# Mutating a helical minibinder against a cupin family protein

The surface covered by the binder was a patch of strands and loops on a quercetin dioxygenase-like cupin family protein from Pseudomonadota. It combined nonpolar side chains with exposed backbone and several acidic groups.

Target sequence: MTPVDSVHQLNRARHFTWKDRPEEIVLGTITRKFVTSERIMIGEVRFKKGDQVPVHSHPNEQFTHVVQGRLRFFVADAEIDVSAGELIFIPSGVDHSVHALEDTLEYDVFTPPRSDWIAQDSNFFSKGPARRL

Starting binder, 92 residues: PSEEKEEAYEEVYKNMERAAKMLARHWVRGERPDEEFREYMLTFADGYAELFGFDPEEDKEYYKRIRKAMRELVEKYLKVAKVEDKKRRAAQ

Here is the predicted structure of the unmutated complex.
Amino acid sequence: MTPVDSVHQLNRARHFTWKDRPEEIVLGTITRKFVTSERIMIGEVRFKKGDQVPVHSHPNEQFTHVVQGRLRFFVADAEIDVSAGELIFIPSGVDHSVHALEDTLEYDVFTPPRSDWIAQDSNFFSKGPARRL
Amino acid sequence: PSEEKEEAYEEVYKNMERAAKMLARHWVRGERPDEEFREYMLTFADGYAELFGFDPEEDKEYYKRIRKAMRELVEKYLKVAKVEDKKRRAAQ
């Protein structure tokens, strides 16, 4: 968790680079990085062709923007292929799964921030429950 | 041992069944080969095992149980999905 600025500090823009963010393995060859504010999280996620994200859900609303490559999303009863330059919206609580059709770079936007991702980052020495997706 | 691991196994099983049920429907509607689905879903079984903290070297017996359970779930839900798809097509 990022410390909350005190009332005695000026609120300032913060500059990040993805290069400087810690990289985490999600599953197999899938990796992610994230930045977050109080209300919004952005994740950078990388896939190799053939990578799979198992079916899961979370209460956070999600946009996924594919910048390079191609992902097949299974979202409830919908099957949607998302190519570079395209986006998908995943509603709160809806089961979804992903199959990488190509090596892929994509960005997720979550609101609220994924508290499970933040907690895993702060629980370096413990194994958390399976909510890391 | 392993009350904690049996609880984790129960969660893996619930997730595998949810996944098999959902994805079998997509596979059947997409008219993709059953054998591709069988192979695809075994990767999910291993993925769920890893996500719930099973180690492939230390927990070999759990991986065997998980993979067997997934094979059974896959056959069950392929059959269910094919019946559903046949009814859906007939209603059109």

The binder's first helix lay across target V55 and F74 and reached the acidic D77, E79 and D95. Its second helix ran past target Q52 and P54 toward L27 and L133. All structures and binding effects here are model predictions, and experiments might show otherwise.

Each trial mutated the best binder so far, called the template, which changed only where stated.

## Trial 1: M22→W

Binder M22, on the first helix, lay against target V55, F74, V75, A76 and D95. With M22→W, the binder was predicted to bind less tightly. Tryptophan kept those partners, reached target H96 and hydrogen-bonded to the A76 backbone. However, binder R18 no longer packed against target D95, nor binder H26 against E79, so the large ring may have displaced its neighbors.

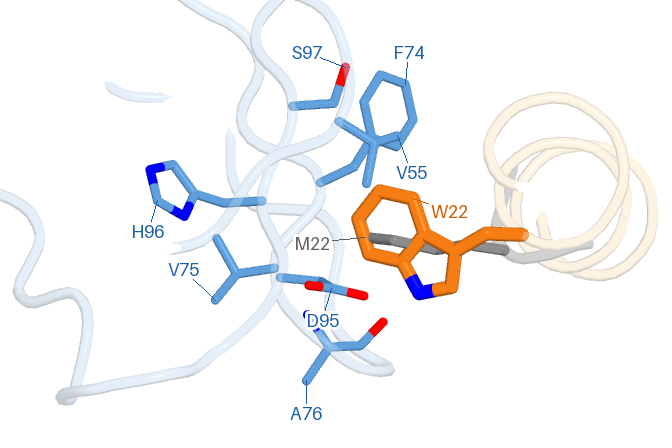
M22→W beside target V55, F74 and A76, with the old side chain gray, the new one orange and target residues blue. The close-ups each come from a single predicted structure, whose polar contacts are dashed; the text goes by what most predictions agree on, which may be fewer bonds.

## Trial 2: L51→F

Binder L51, near the end of the second helix, touched target L27, A130 and L133. The model suggested that L51→F lowered affinity. Phenylalanine gained target R131 but lost L27, perhaps because a flat ring fitted this nonpolar spot less well than leucine.

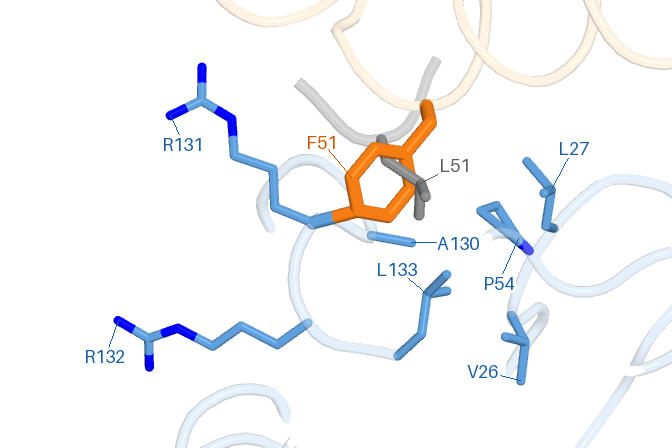
L51→F among target L27, A130, R131 and L133.

## Trial 3: Y77→F/D85→E

Binder Y77 and D85, on the third helix, had no steady contact with the target. Y77→F/D85→E rendered the binder more potent in the prediction, and this variant became the template. Neither new residue made steady contact either, so the interface did not explain the gain, and neither mutation could be credited alone.

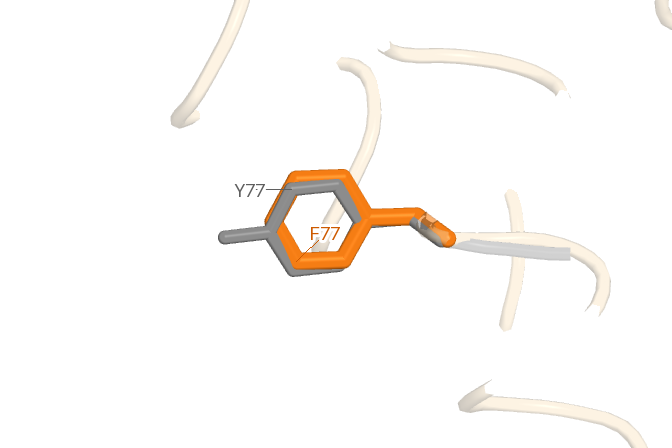
Y77→F, with no target residue near enough to be drawn.

## Trial 4: R18→M/F52→R

Binder R18, on the first helix, packed against target D95 and formed a salt bridge with it, while binder F52, on the second, only grazed target P129. With R18→M/F52→R, predicted binding was far weaker, and the model could not place the binder reliably. Losing the salt bridge or putting a charge in place of an aromatic ring could each have contributed.

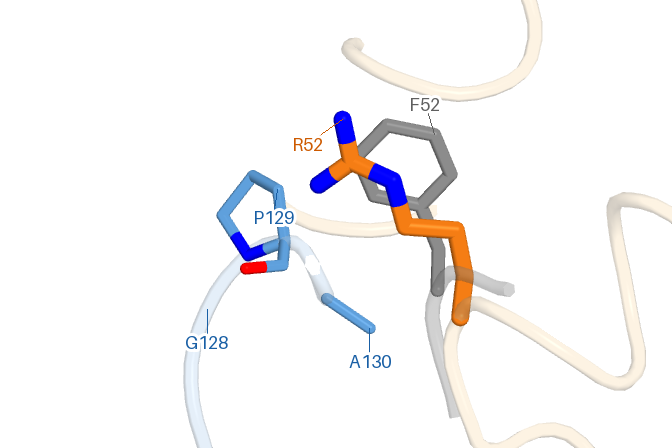
F52→R near target G128, P129 and A130, with the variant laid onto the earlier pose.

## Trial 5: R18→Q

This trial changed only binder R18, the salt-bridge partner of target D95. The model suggested that R18→Q left affinity lower than before. Glutamine hydrogen-bonded to D95, but a shorter, neutral side chain was probably a poor substitute for arginine beside a carboxylate.

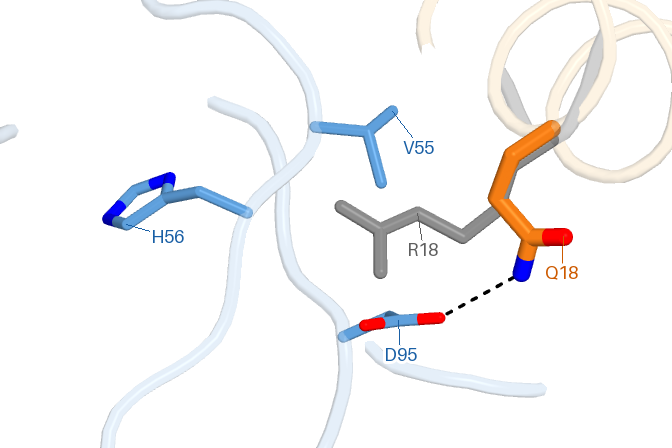
R18→Q near target V55, H56 and D95.

## Trial 6: L23→R/H26→D

On the first helix, binder L23 covered target V55 and F74. Binder H26 touched target F74, D77, A78 and E79 and hydrogen-bonded to the A76 backbone. L23→R/H26→D rendered the binder much less potent in the model, with no dependable placement. Both were plausible causes: arginine brought charge to a nonpolar patch, and aspartate faced an already acidic surface.

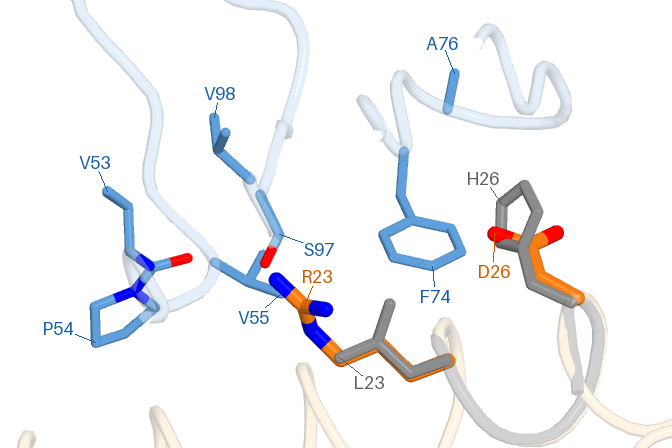
L23→R/H26→D near target V55, F74 and A76, with the variant laid onto the earlier pose.

## Trial 7: L51→M

In the current template, binder L51 rested on target L27 and L133. With L51→M, the binder appeared in the model to bind less tightly. Methionine kept L133 and reached target P54 but, like phenylalanine, lost L27. Leucine's branched shape may have been what let it span L27 and L133.

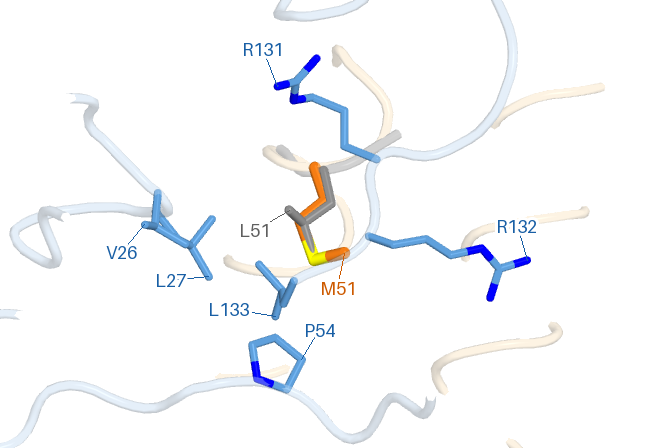
L51→M among target L27, P54 and L133.

## Trial 8: Y40→K/G53→L

Binder Y40, on the second helix, packed against target Q52 and H99, while binder G53, in the following loop, made no steady contact. The model suggested that Y40→K/G53→L left affinity far lower, and it found no reliable binding position. Lysine removed a broad packing surface, and leucine may have strained a turn suited to glycine, but the effects could not be separated.

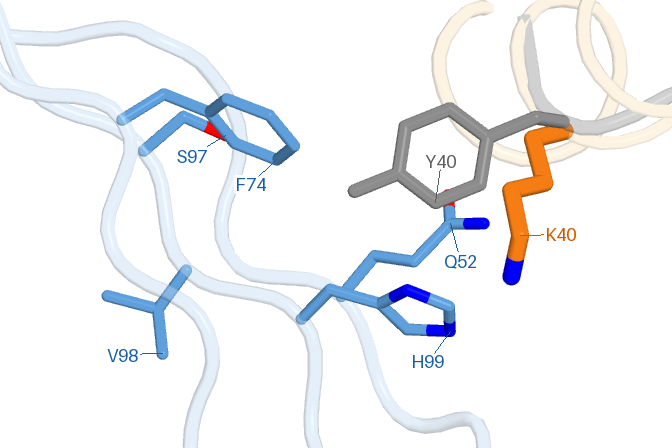
Y40→K near target Q52 and H99, with the variant laid onto the earlier pose.

## Trial 9: A19→Q

Binder A19, on the first helix, sat against target V55. A19→Q was predicted to render the binder far less potent. Glutamine added packing on target P54 and hydrogen bonds to S97 and the V55 backbone. Meanwhile binder Y48 lost its own bond to that backbone, binder L23 left V55, and binder R18 shifted toward target H56 and S57. The longer side chain probably crowded a closely fitted spot.

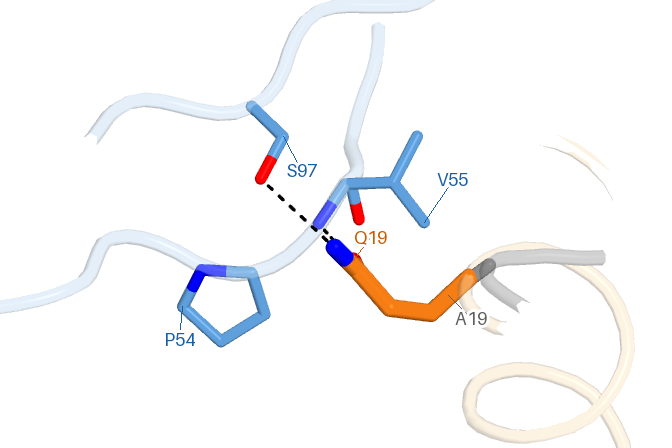
A19→Q beside target P54, V55 and S97.

## Trial 10: R32→Q

Binder R32, in the loop after the first helix, formed a salt bridge with target E79 while lying near the positive target R72. With R32→Q, the binder was expected to bind less tightly. Glutamine made no steady contact, suggesting that attraction to E79 had outweighed any repulsion from R72.

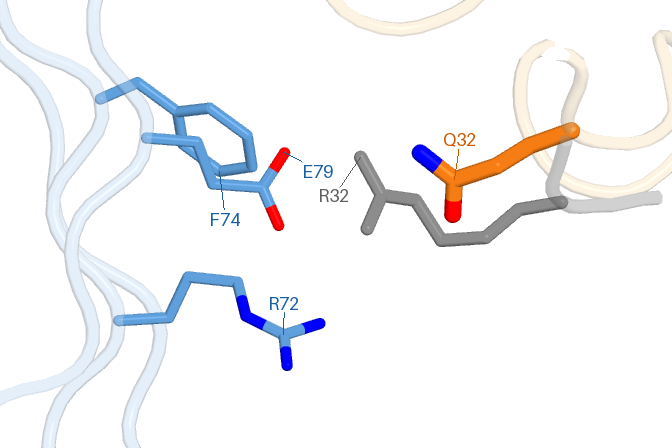
R32→Q near target R72, F74 and E79.

## Trial 11: A19→W/L51→F

Binder A19 touched target V55, and binder L51 touched target L27 and L133. The model suggested that A19→W/L51→F lowered affinity sharply, and it could not settle on a bound arrangement. L51→F had already been unfavorable alone, and tryptophan likely worsened the crowding inferred for glutamine at binder position 19.

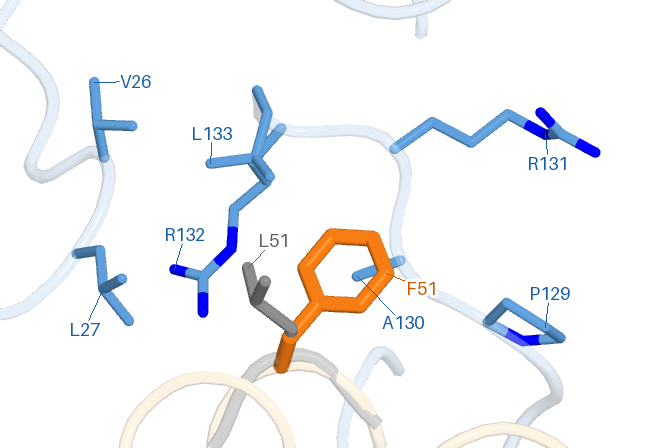
L51→F near target L27, A130 and L133, with the double variant laid onto the earlier pose.

## Trial 12: Y40→W

Binder Y40 lay against target Q52 and H99. Y40→W rendered the binder less potent in the prediction. Tryptophan hydrogen-bonded to Q52 and packed on target F74, but gave up H99. Binder M22 also lost target A76, and binder H26 lost E79, so the larger ring may have disturbed the seating of the first helix.

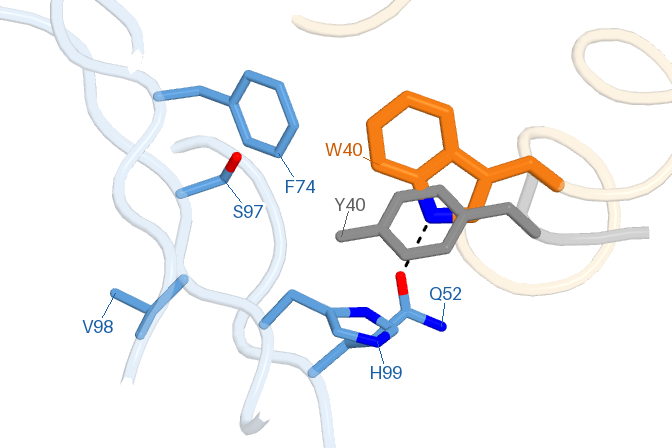
Y40→W among target Q52, F74 and H99.

## Trial 13: M22→S

Binder M22 spanned target V55, F74, V75, A76 and D95. With M22→S, the binder was predicted to bind about as tightly, and the template kept methionine. Serine only brushed A76, and binder L23 lost target V55. Methionine's broad contact evidently contributed less than it seemed to, with this position tolerating a small residue better than tryptophan.

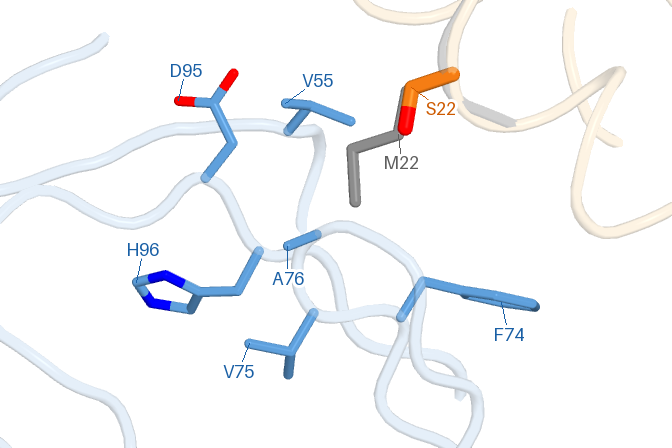
M22→S near target V55, F74 and A76.

## Trial 14: G30→R

Binder G30, at the end of the first helix, had no steady target contact. The model suggested that G30→R left affinity higher than before, and the mutation was carried forward. Arginine packed against target E79, formed a salt bridge with it and hydrogen-bonded to its backbone. Binder W27 also gained target F74, and the backbone of binder F44 bonded to target Q52, although binder R18 lost its packing on D95. Extending the interface to this end of the helix probably helped.

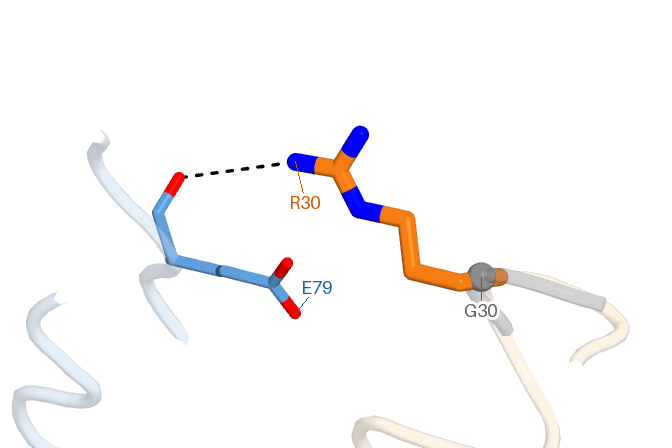
G30→R beside target E79.

## Trial 15: F44→M

Binder F44, on the second helix, packed on target Q52 and P54 and hydrogen-bonded to Q52 through its backbone. F44→M rendered the binder more potent in the model and joined the template. Methionine kept the same contacts, while binder H26 gained a hydrogen bond to target E79. A flexible side chain may have fitted better, though the contacts gave no clear explanation.

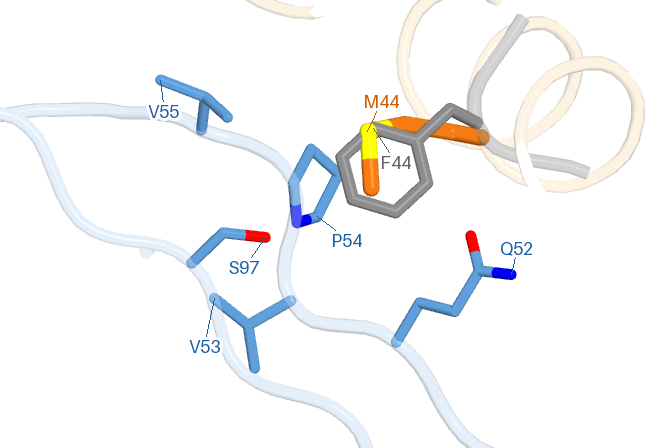
F44→M against target Q52 and P54.

## Trial 16: R30→Q

Binder R30 now packed against target E79 and formed a salt bridge with it. With R30→Q, predicted binding was about as tight, and arginine stayed in the template. Glutamine kept the packing without the charge. The earlier gain over glycine may therefore have come from packing or helix stability more than from the salt bridge.

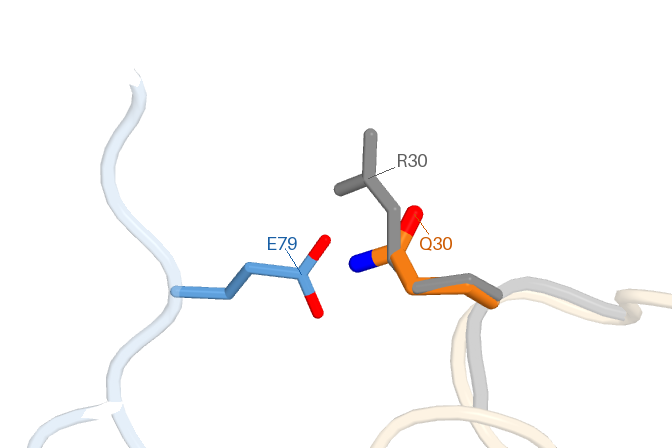
R30→Q beside target E79.

## Trial 17: R32→K

Binder R32 paired with target E79, close to target R72. The model suggested that R32→K left affinity about where it was, and the template was unchanged. Lysine preserved the salt bridge, and binder H26 lost its hydrogen bond to E79 at no evident cost. Given the glutamine result, positive charge seemed to be what this position needed.

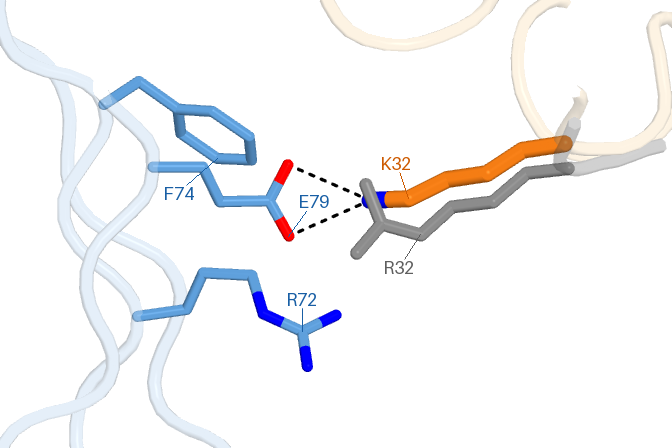
R32→K near target R72 and E79.

## Trial 18: R29→L/Y40→L

Binder R29, on the first helix, only skimmed target D77. Binder Y40 packed on target Q52 and H99, with a backbone hydrogen bond to Q52. R29→L/Y40→L was predicted to render the binder far less potent. Binder L29 made no steady contact, and L40 scarcely reached Q52. Hydrogen bonds from binder H26, M44 and E50 to target E79, Q52 and the G28 backbone, respectively, also disappeared. Losing tyrosine was the likelier cause, though it was not isolated here.

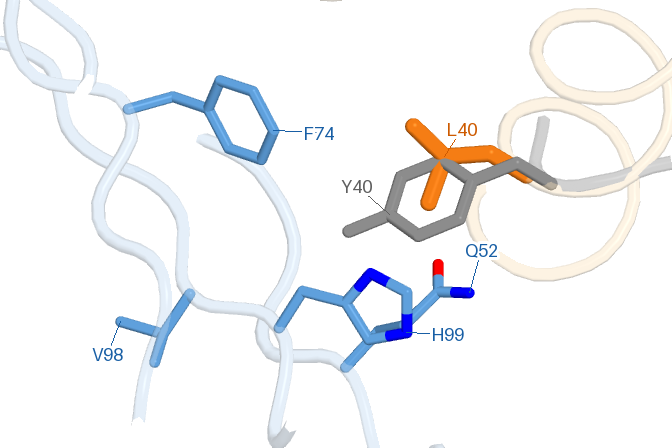
Y40→L near target Q52, F74 and H99.

## Trial 19: A19→R/M22→F

Binder A19 and M22 both touched target V55, with M22 extending to target F74, V75, A76 and D95. With A19→R/M22→F, computed binding was much weaker, and the binder had no trustworthy placement. Both mutations added bulk where larger residues had already fared poorly, so crowding was a plausible reason.

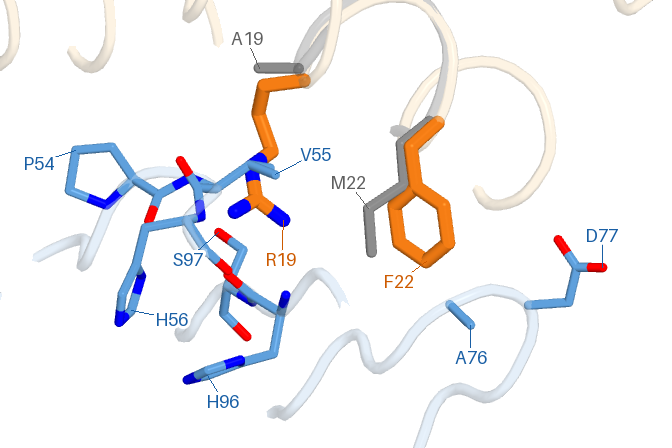
A19→R/M22→F near target P54, V55 and A76, with the variant laid onto the earlier pose.

## The resulting design

The best design came from trial 15 and carried G30→R/F44→M/Y77→F/D85→E. It was predicted to bind far better than the starting binder, with a confidently modelled interface.

Final binder: PSEEKEEAYEEVYKNMERAAKMLARHWVRRERPDEEFREYMLTMADGYAELFGFDPEEDKEYYKRIRKAMRELVEKFLKVAKVEEKKRRAAQ

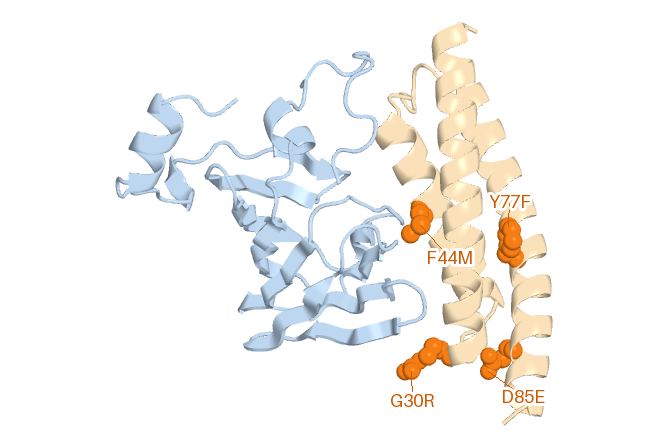
The final complex, with the target pale blue, the binder pale orange and side chains that differ from the start as orange spheres.

## What the predictions favor

Over target V55 and F74, the predictions favored a close fit, with a small alanine at binder position 19. Position 22 accepted methionine or serine but not tryptophan. Binder L23 and H26 also covered this patch, and charging both together was strongly disfavored.

Along the target's acidic edge, they favored arginine at binder position 18 for D95, and arginine or lysine at 32 for E79. At binder position 30, arginine or glutamine reaching target E79 was preferable to glycine.

On the binder's second helix, they favored tyrosine at 40 against target Q52 and H99, methionine at 44 against Q52 and P54, and leucine at 51 between L27 and L133. Binder F77 and E85, away from the interface, were supported only as a pair.

The main things to avoid were extra bulk at binder positions 19, 22, 40 and 51, and loss of positive charge at 18 or 32. New contacts did not ensure better predicted binding when established ones were displaced.